# Refining a minibinder against shikimate kinase

The target was shikimate kinase from Bacteroidota.

Target sequence: MGLTFYIGFMGCGKSTLGRLHAAEQGKRFVDLDAVFLQETGKTPAIYLTHKGEPAFRKEEQKVLHKTVAQWMADGRPAQIIACGGGTPCFFDNLQFMKEHGHVVFIDTPLATILDRLMRQPERWPLAQKQAPQILYKERRKWYEQAHERLVP

Starting binder: ISYEAKSAAYDVAHEEFKKDPKDGSIKTVEFESGGKKYRAVARLKLFRAMPSALSIRLLSIEEIG

Folding the sequences together gives this model.
């Protein structure tokens, strides 16, 4: 009833679908990337580029924990959090999500994701450094541990 | 229950729900994965915002036979 996490690969539509579904259900919507920007002054892409991945992932975990703590402090309202594509793949973040809410994997077809990445390359810097097909395969094992699968 | 069996359950349930998708409907599916037989129960959720999108929750899965 309370907290739902939307997870999935970059370009899968987590923020778009999360915002639409939250509005349809009368739920709050929080984009973890927006919280990251608010907390650090940098977008995830810029932070990753300037500080490197280890520092980014530590900060991302802190932002995740803070977002859930704020949700608790607000009285545990009905809320969807759209997560970054890598968020569930590091540390104990996926288990942390499962302990606090319901996890939904946005299982957008890879072909659709690749088309989106090609149209907005600066939005997705990790896709420019590594073949996205390889990264997707590595990360899918995390997404598939979700409680629910949404197939667009 | 293995990850592979759960993934197969979602795939089979998705194909069954596609045939006549109804919000809140529950389906029982039986399938094979890794040489074993399974029975899974899944629930469908639909959203007006994207009615072609099928949100599937796996309610149970058990090895049978």
């Amino acid at each position: 009833m309370g907290l739902t996490f939307y997870i999935g690969f970059m370009g899968c539509g987590k923020s778009t679908l999360g915002r639409l579904h939250a509005a349809e259900q009368g739920k709050r919507f929080v984009d973890l990337d927006a919280v990251f920007l608010q907390e650090t002054g940098k977008t995830p892409a810029i932070y990753l580029t300037h500080k490197g991945e280890p520092a980014f992932r530590k900060e991302e975990q802190k932002v995740l924990h803070k977002t859930v703590a704020q949700w608790m402090a607000d009285g545990r309202p009905a809320q969807i959090i759209a997560c970054g594509g890598g968020t569930p793949c590091f540390f104990d973040n996926l288990q942390f999500m499962k302990e606090h809410g319901h996890v939904v994997f946005i299982d957008t077809p890879l072909a659709t994701i690749l088309d989106r990445l090609m149209r907005q390359p600066e939005r997705w810097p990790l896709a420019q450094k590594q073949a996205p097909q390889i990264l997707y395969k590595e990360r899918r094992k995390w997404y598939e541990q979700a409680h629910e699968r949404l197939v667009p | 229950i293995s990850y592979e069996a759960k993934s197969a359950a979602y795939d089979v349930a998705h194909e069954e729900f596609k045939k006549d998708p109804k919000d809140g409907s529950i389906k029982t599916v039986e399938f094979e994965s890794g040489g074993k037989k399974y029975r899974a129960v899944a629930r469908l959720k639909l959203f007006r915002a994207m009615p072609s999108a099928l949100s599937i929750r796996l309610l149970s899965i058990e090895e049978i036979g």

All structures and binding outcomes here were computed, and none was measured.

## Round 1: R to P at position 48

Against the starting design, R to P at position 48 likely lost on binding. In this binder loop, R48 had made a backbone hydrogen bond to target E24. Proline, which has no amide hydrogen, touched E24 without that bond, and neighboring binder F47 shifted from target E24 and Q25 to L150. The starting design remained the current lead.

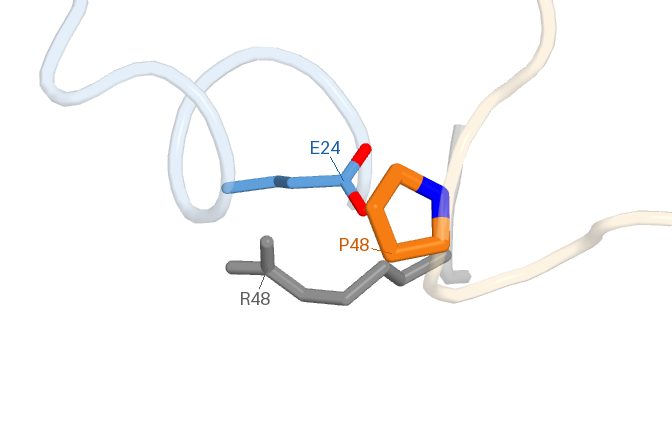
R to P at position 48 beside target E24, with the old side chain gray, the new one orange and the target blue. Only one of the repeated predictions is pictured each time, with dashes for its possible hydrogen bonds; the text goes by what most predictions agree on, which may be fewer bonds.

## Round 2: A to R at position 49, I to D at position 56

Together, A to R at position 49 and I to D at position 56 likely disfavored complex formation, and strongly. Binder A49 in the loop and I56 in strand 3 had formed backbone hydrogen bonds to target E24 and R149, respectively. The variant could not be placed reliably on the target, leaving no contacts to interpret, and was dropped.

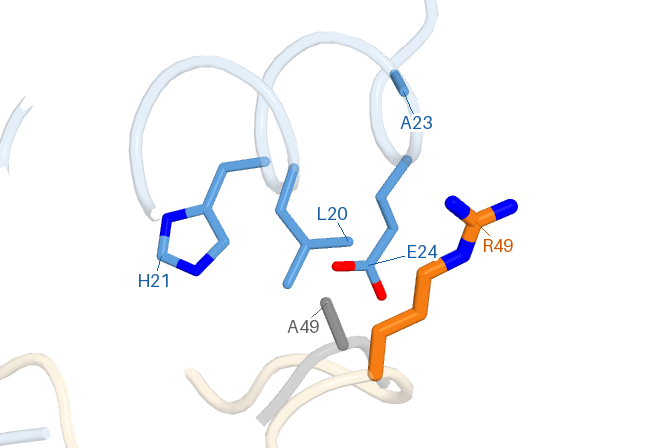
A to R at position 49, with target L20, H21, A23 and E24.

## Round 3: Y to W at position 3, K to R at position 45

Y to W at position 3 with K to R at position 45 was predicted to give the target a tighter partner. In binder helix 1, the larger ring kept tyrosine's contact with target E144 and also reached Q145. In strand 2, arginine preserved the salt bridge to target E148. The broader ring may have helped, though neither mutation was tested alone. Both entered the current lead.

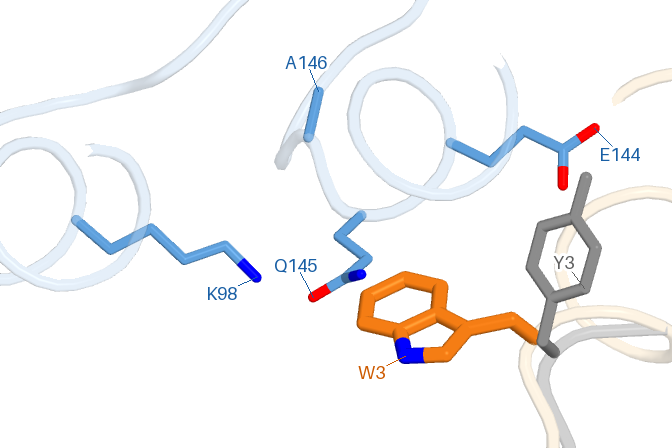
Y to W at position 3, with target K98, E144, Q145 and A146.

## Round 4: I to N at position 56

The variant with I to N at position 56 was modelled as a worse binder than the current lead, and was set aside. Backbone pairing with target R149 survived, while binder F47 lost touch with target Q25. Asparagine suits a strand less well than isoleucine does, which may have contributed.

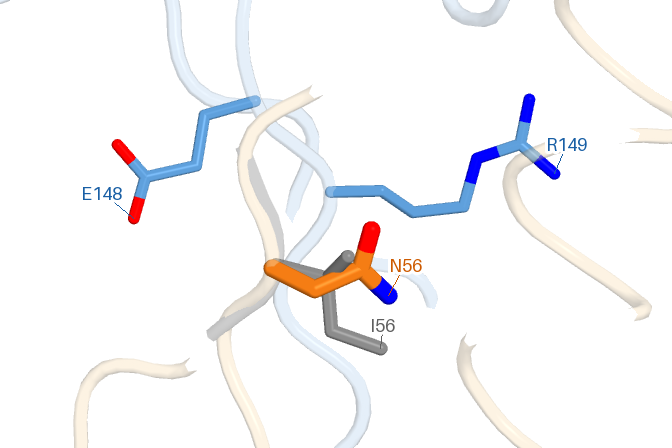
I to N at position 56, with target E148 and R149.

## Round 5: R to P at position 48, I to N at position 56

With R to P at position 48 and I to N at position 56, the binder was predicted to hold the target far less firmly. Binder N56 still paired with target R149, but proline again removed the hydrogen bond to target E24, and binder F47 shifted as in round 1. The two earlier penalties seemed to accumulate, and the current lead stood.

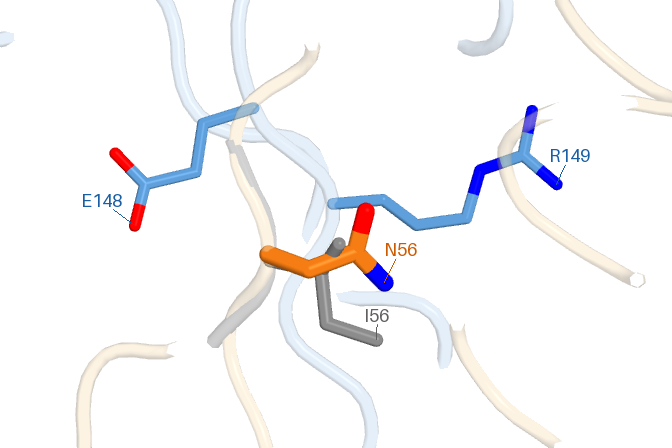
I to N at position 56 in the double mutant, beside target E148 and R149.

## Round 6: M to S at position 50

Against the current lead, M to S at position 50 likely won on binding. This loop methionine had rested against target L17 and P152. Serine instead hydrogen-bonded to target H21, and binder A53 gained contact with target L150. A small polar residue apparently let the loop settle better, and the mutation was carried forward.

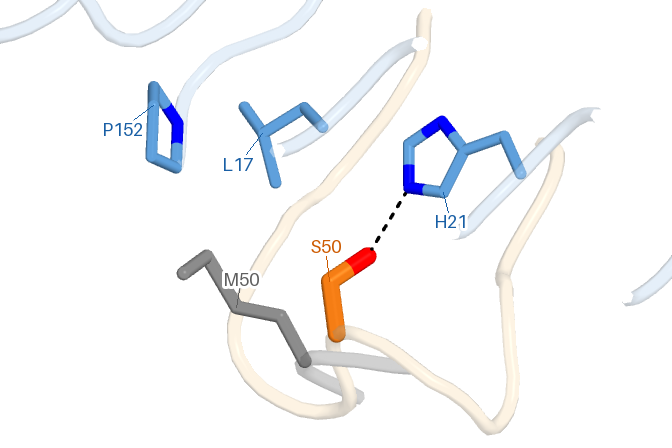
M to S at position 50, with target L17, H21 and P152.

## Round 7: R to P at position 48

On the updated lead, R to P at position 48 likely left complex formation about unchanged, and was not kept. The backbone bond to target E24 disappeared again, and binder F47 moved as before. Perhaps the new anchor at binder S50 made that bond less important: a mutation's cost can depend on its neighbors.

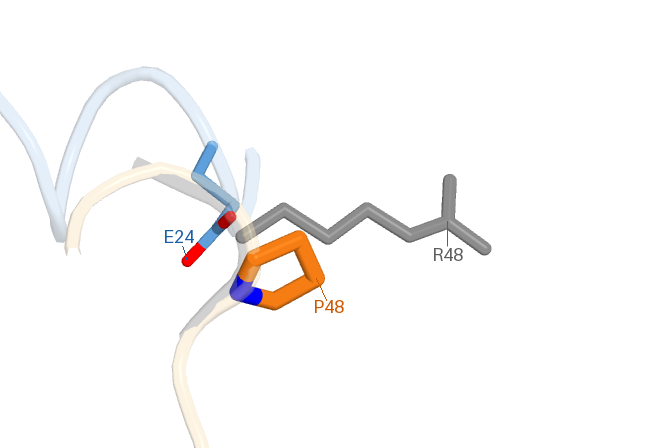
R to P at position 48, next to target E24.

## Round 8: A to K at position 53, L to E at position 58

A to K at position 53 with L to E at position 58 made a much looser predicted partner, so neither was retained. In the loop, lysine kept alanine's contact with target L150 but lost P152. Binder position 58, in strand 3, only grazed target H147 either way. Charge may have suited the nonpolar patch poorly, or glutamate may have unsettled the strand.

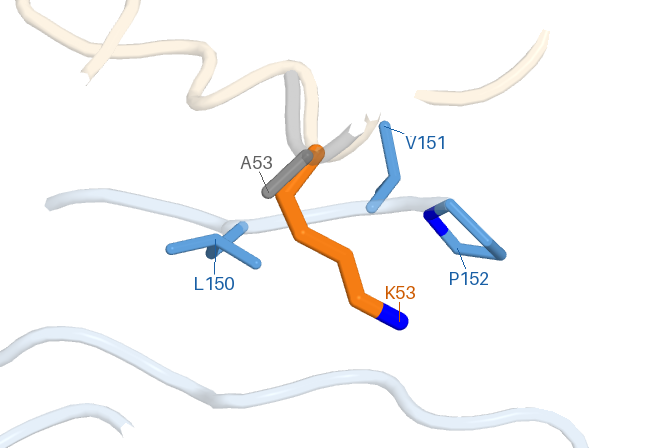
A to K at position 53, with target L150, V151 and P152.

## Round 9: F to S at position 47, R to I at position 57

The variant with F to S at position 47 and R to I at position 57 was computed to be a far worse binder. The loop's ring had lain against target H21, E24 and Q25, whereas serine offered only a hydrogen bond to E24. In strand 3, isoleucine kept contact with target E148 but lost H102. Either loss could have mattered, and the pair was discarded.

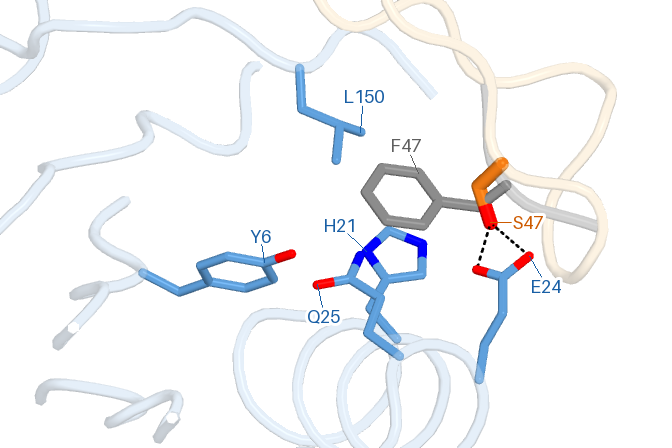
F to S at position 47, with target H21, E24, Q25 and L150.

## Round 10: F to Y at position 47, S to I at position 52

With F to Y at position 47 and S to I at position 52, the modelled binder held the target much less firmly. Tyrosine kept target H21 but traded E24 and Q25 for L150, while binder position 52 stayed peripheral. Binder S50 lost its bond to target H21, and binder A53 lost target P152, suggesting that added bulk had rearranged the loop. Neither mutation was kept.

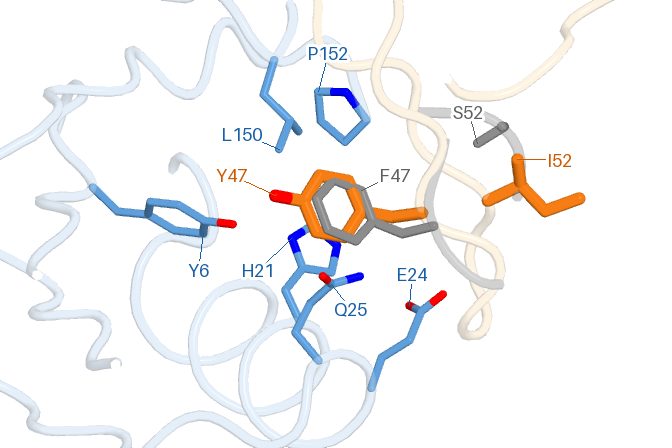
F to Y at position 47 and S to I at position 52, with target H21, E24, Q25, L150 and P152.

## Round 11: R to L at position 45, L to M at position 58

R to L at position 45 with L to M at position 58 likely lost on binding to the current lead, which stayed. Leucine gave up the salt bridge to target E148, though it also removed a positive charge near target K27. Binder M58 only skimmed target H147, and binder K6 gained a bond to the backbone of target A146. These mixed changes did not single out a cause.

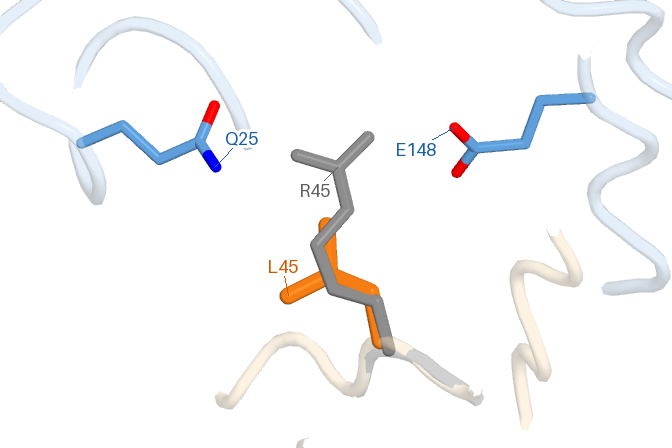
R to L at position 45, with target Q25 and E148.

## Round 12: L to E at position 54, R to E at position 57

L to E at position 54 with R to E at position 57 likely disfavored complex formation by a wide margin. Binder E54 retained backbone pairing with target V151, but binder E57 brought a probably repulsive charge beside target E148. Binder Y10 and H14 also lost their contacts with target H147 and V151, respectively. A new salt bridge from binder R48 to target E24 evidently did not compensate, and the variant was dropped.

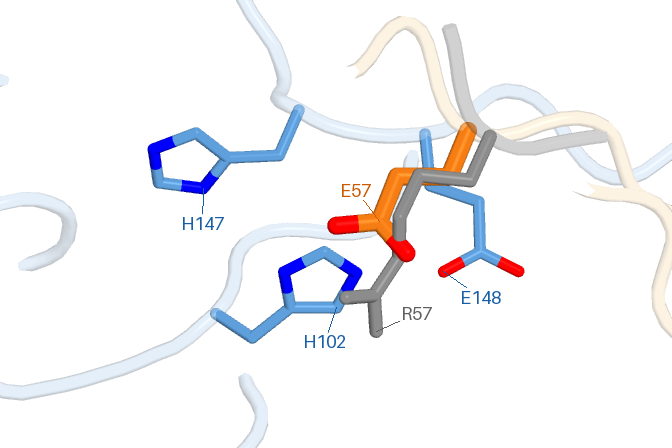
R to E at position 57, with target H102, H147 and E148.

## Round 13: F to A at position 47, R to S at position 57

F to A at position 47 with R to S at position 57 was predicted to yield a far looser partner. Alanine scarcely reached target H21 and E24, while serine lost target H102 and only brushed H147 and E148. As in round 9, shrinking both residues probably sacrificed useful contact surface. The current lead stood.

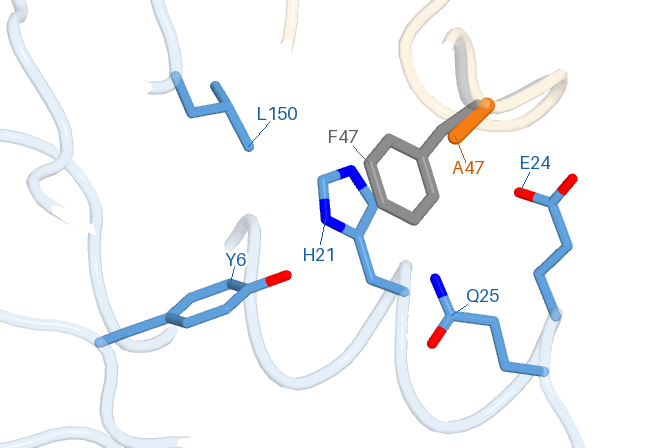
F to A at position 47, with target H21, E24, Q25 and L150.

## Round 14: Y to R at position 10, I to N at position 56

The variant with Y to R at position 10 and I to N at position 56 was modelled as a better binder, and became the current lead. In helix 1, tyrosine had hydrogen-bonded to the backbone of target H147 and touched R149. Arginine bonded to the backbones of target E144, A146 and H147 and lay along H147, E148 and R149. Binder N56 kept its strand pairing, W3 reached target K141, and binder F47 shifted from target E24 and Q25 to L150.

Since the asparagine alone had been unfavorable earlier, the gain plausibly came from arginine, whose guanidinium group can donate hydrogen bonds to several carbonyls at once.

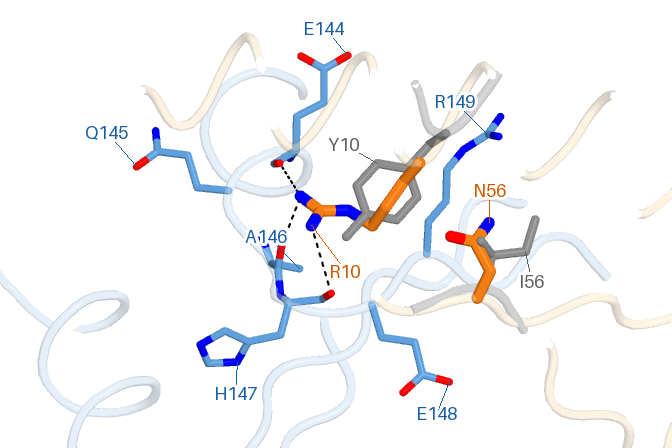
Y to R at position 10 and I to N at position 56, with target E144 through R149.

## Round 15: R to K at position 45

With R to K at position 45, the binder was predicted to hold the target about as firmly. Lysine lost the salt bridge to target E148 but also avoided the like charge of target K27, so the effects may have cancelled. Arginine was retained.

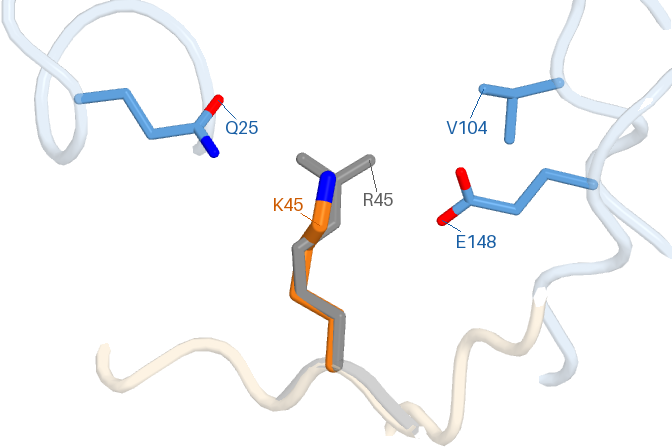
R to K at position 45, with target Q25, V104 and E148.

## Round 16: S to V at position 50, A to V at position 53

Against the current lead, S to V at position 50 with A to V at position 53 likely lost heavily on binding, and was rejected. No trustworthy arrangement of the complex emerged, so the cause was uncertain. Valine lacks a hydroxyl to offer target H21, and might have crowded target L150 and P152 where alanine had fitted.

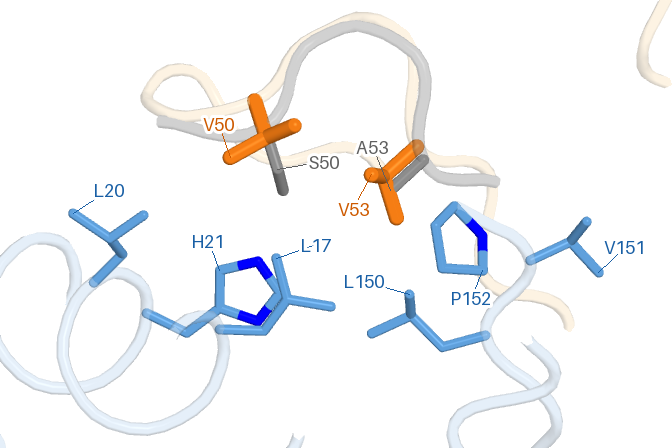
S to V at position 50 and A to V at position 53, with target L17, H21, L150 and P152.

## Round 17: R to H at position 57

R to H at position 57 likely disfavored complex formation, and was not adopted. Histidine kept target H102 and E148 and added H147, and new hydrogen bonds appeared elsewhere. However, binder W3 lost target Q145, and binder R10 no longer lay against target H147 and E148. Those losses, or less positive charge near E148, may have outweighed the gains.

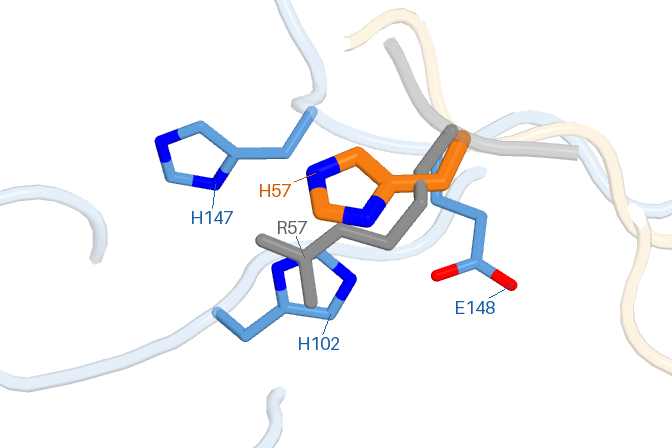
R to H at position 57, with target H102, H147 and E148.

## Round 18: H to L at position 14, L to F at position 54

H to L at position 14 with L to F at position 54 gave a much looser predicted partner, and neither was kept. The helix leucine still touched target V151, and the strand phenylalanine still paired with its backbone. Binder R10 lost packing against target H147 and E148, while binder S7 gained bonds to target E144 and R149. The contacts did not explain so large a drop.

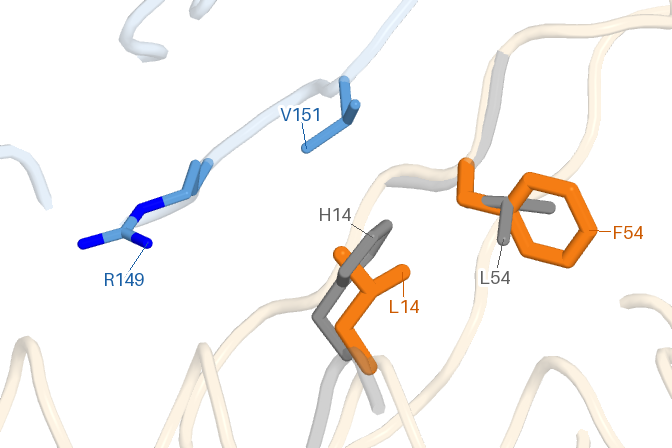
H to L at position 14 and L to F at position 54, with target R149 and V151.

## What this target wants from a binder

The best design came from round 14 and was predicted to bind far better than the start. It carried the new residues W3, R10, R45, S50 and N56.

Final binder: ISWEAKSAARDVAHEEFKKDPKDGSIKTVEFESGGKKYRAVARLRLFRASPSALSNRLLSIEEIG

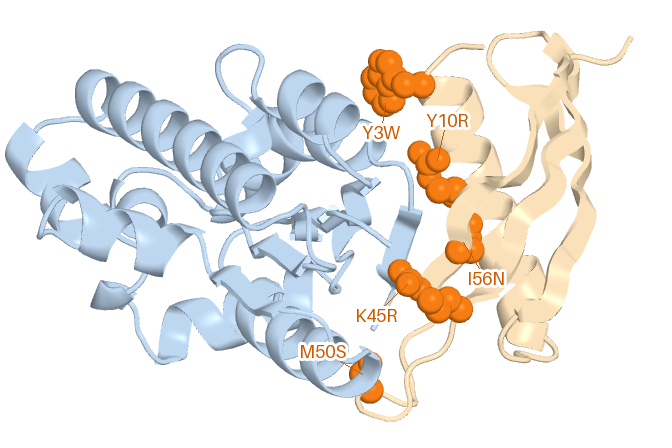
The final complex, with the target pale blue, the binder pale orange and the side chains that differ from the start as orange spheres.

The predictions favored a binder strand whose backbone at positions 54 and 56 paired with target V151 and R149, with binder S55 and a long, positive R57 beside target E148. Position 45 accepted arginine or lysine. In the helix, they favored a broad aromatic at position 3 against target K141, E144 and Q145, and arginine at position 10 to engage the target backbone. Binder D11 added a salt bridge to target R149, and binder H14 touched target V151. In the loop, they favored phenylalanine at 47, backbone bonds from 48 and 49 to target E24, a small polar residue at 50 for target H21, and alanine at 53.

The predictions argued against acidic residues in strand 3, shrinking positions 47 and 57 together, and adding bulk to the loop. Those warnings all came from paired mutations, so the share of each position remained uncertain.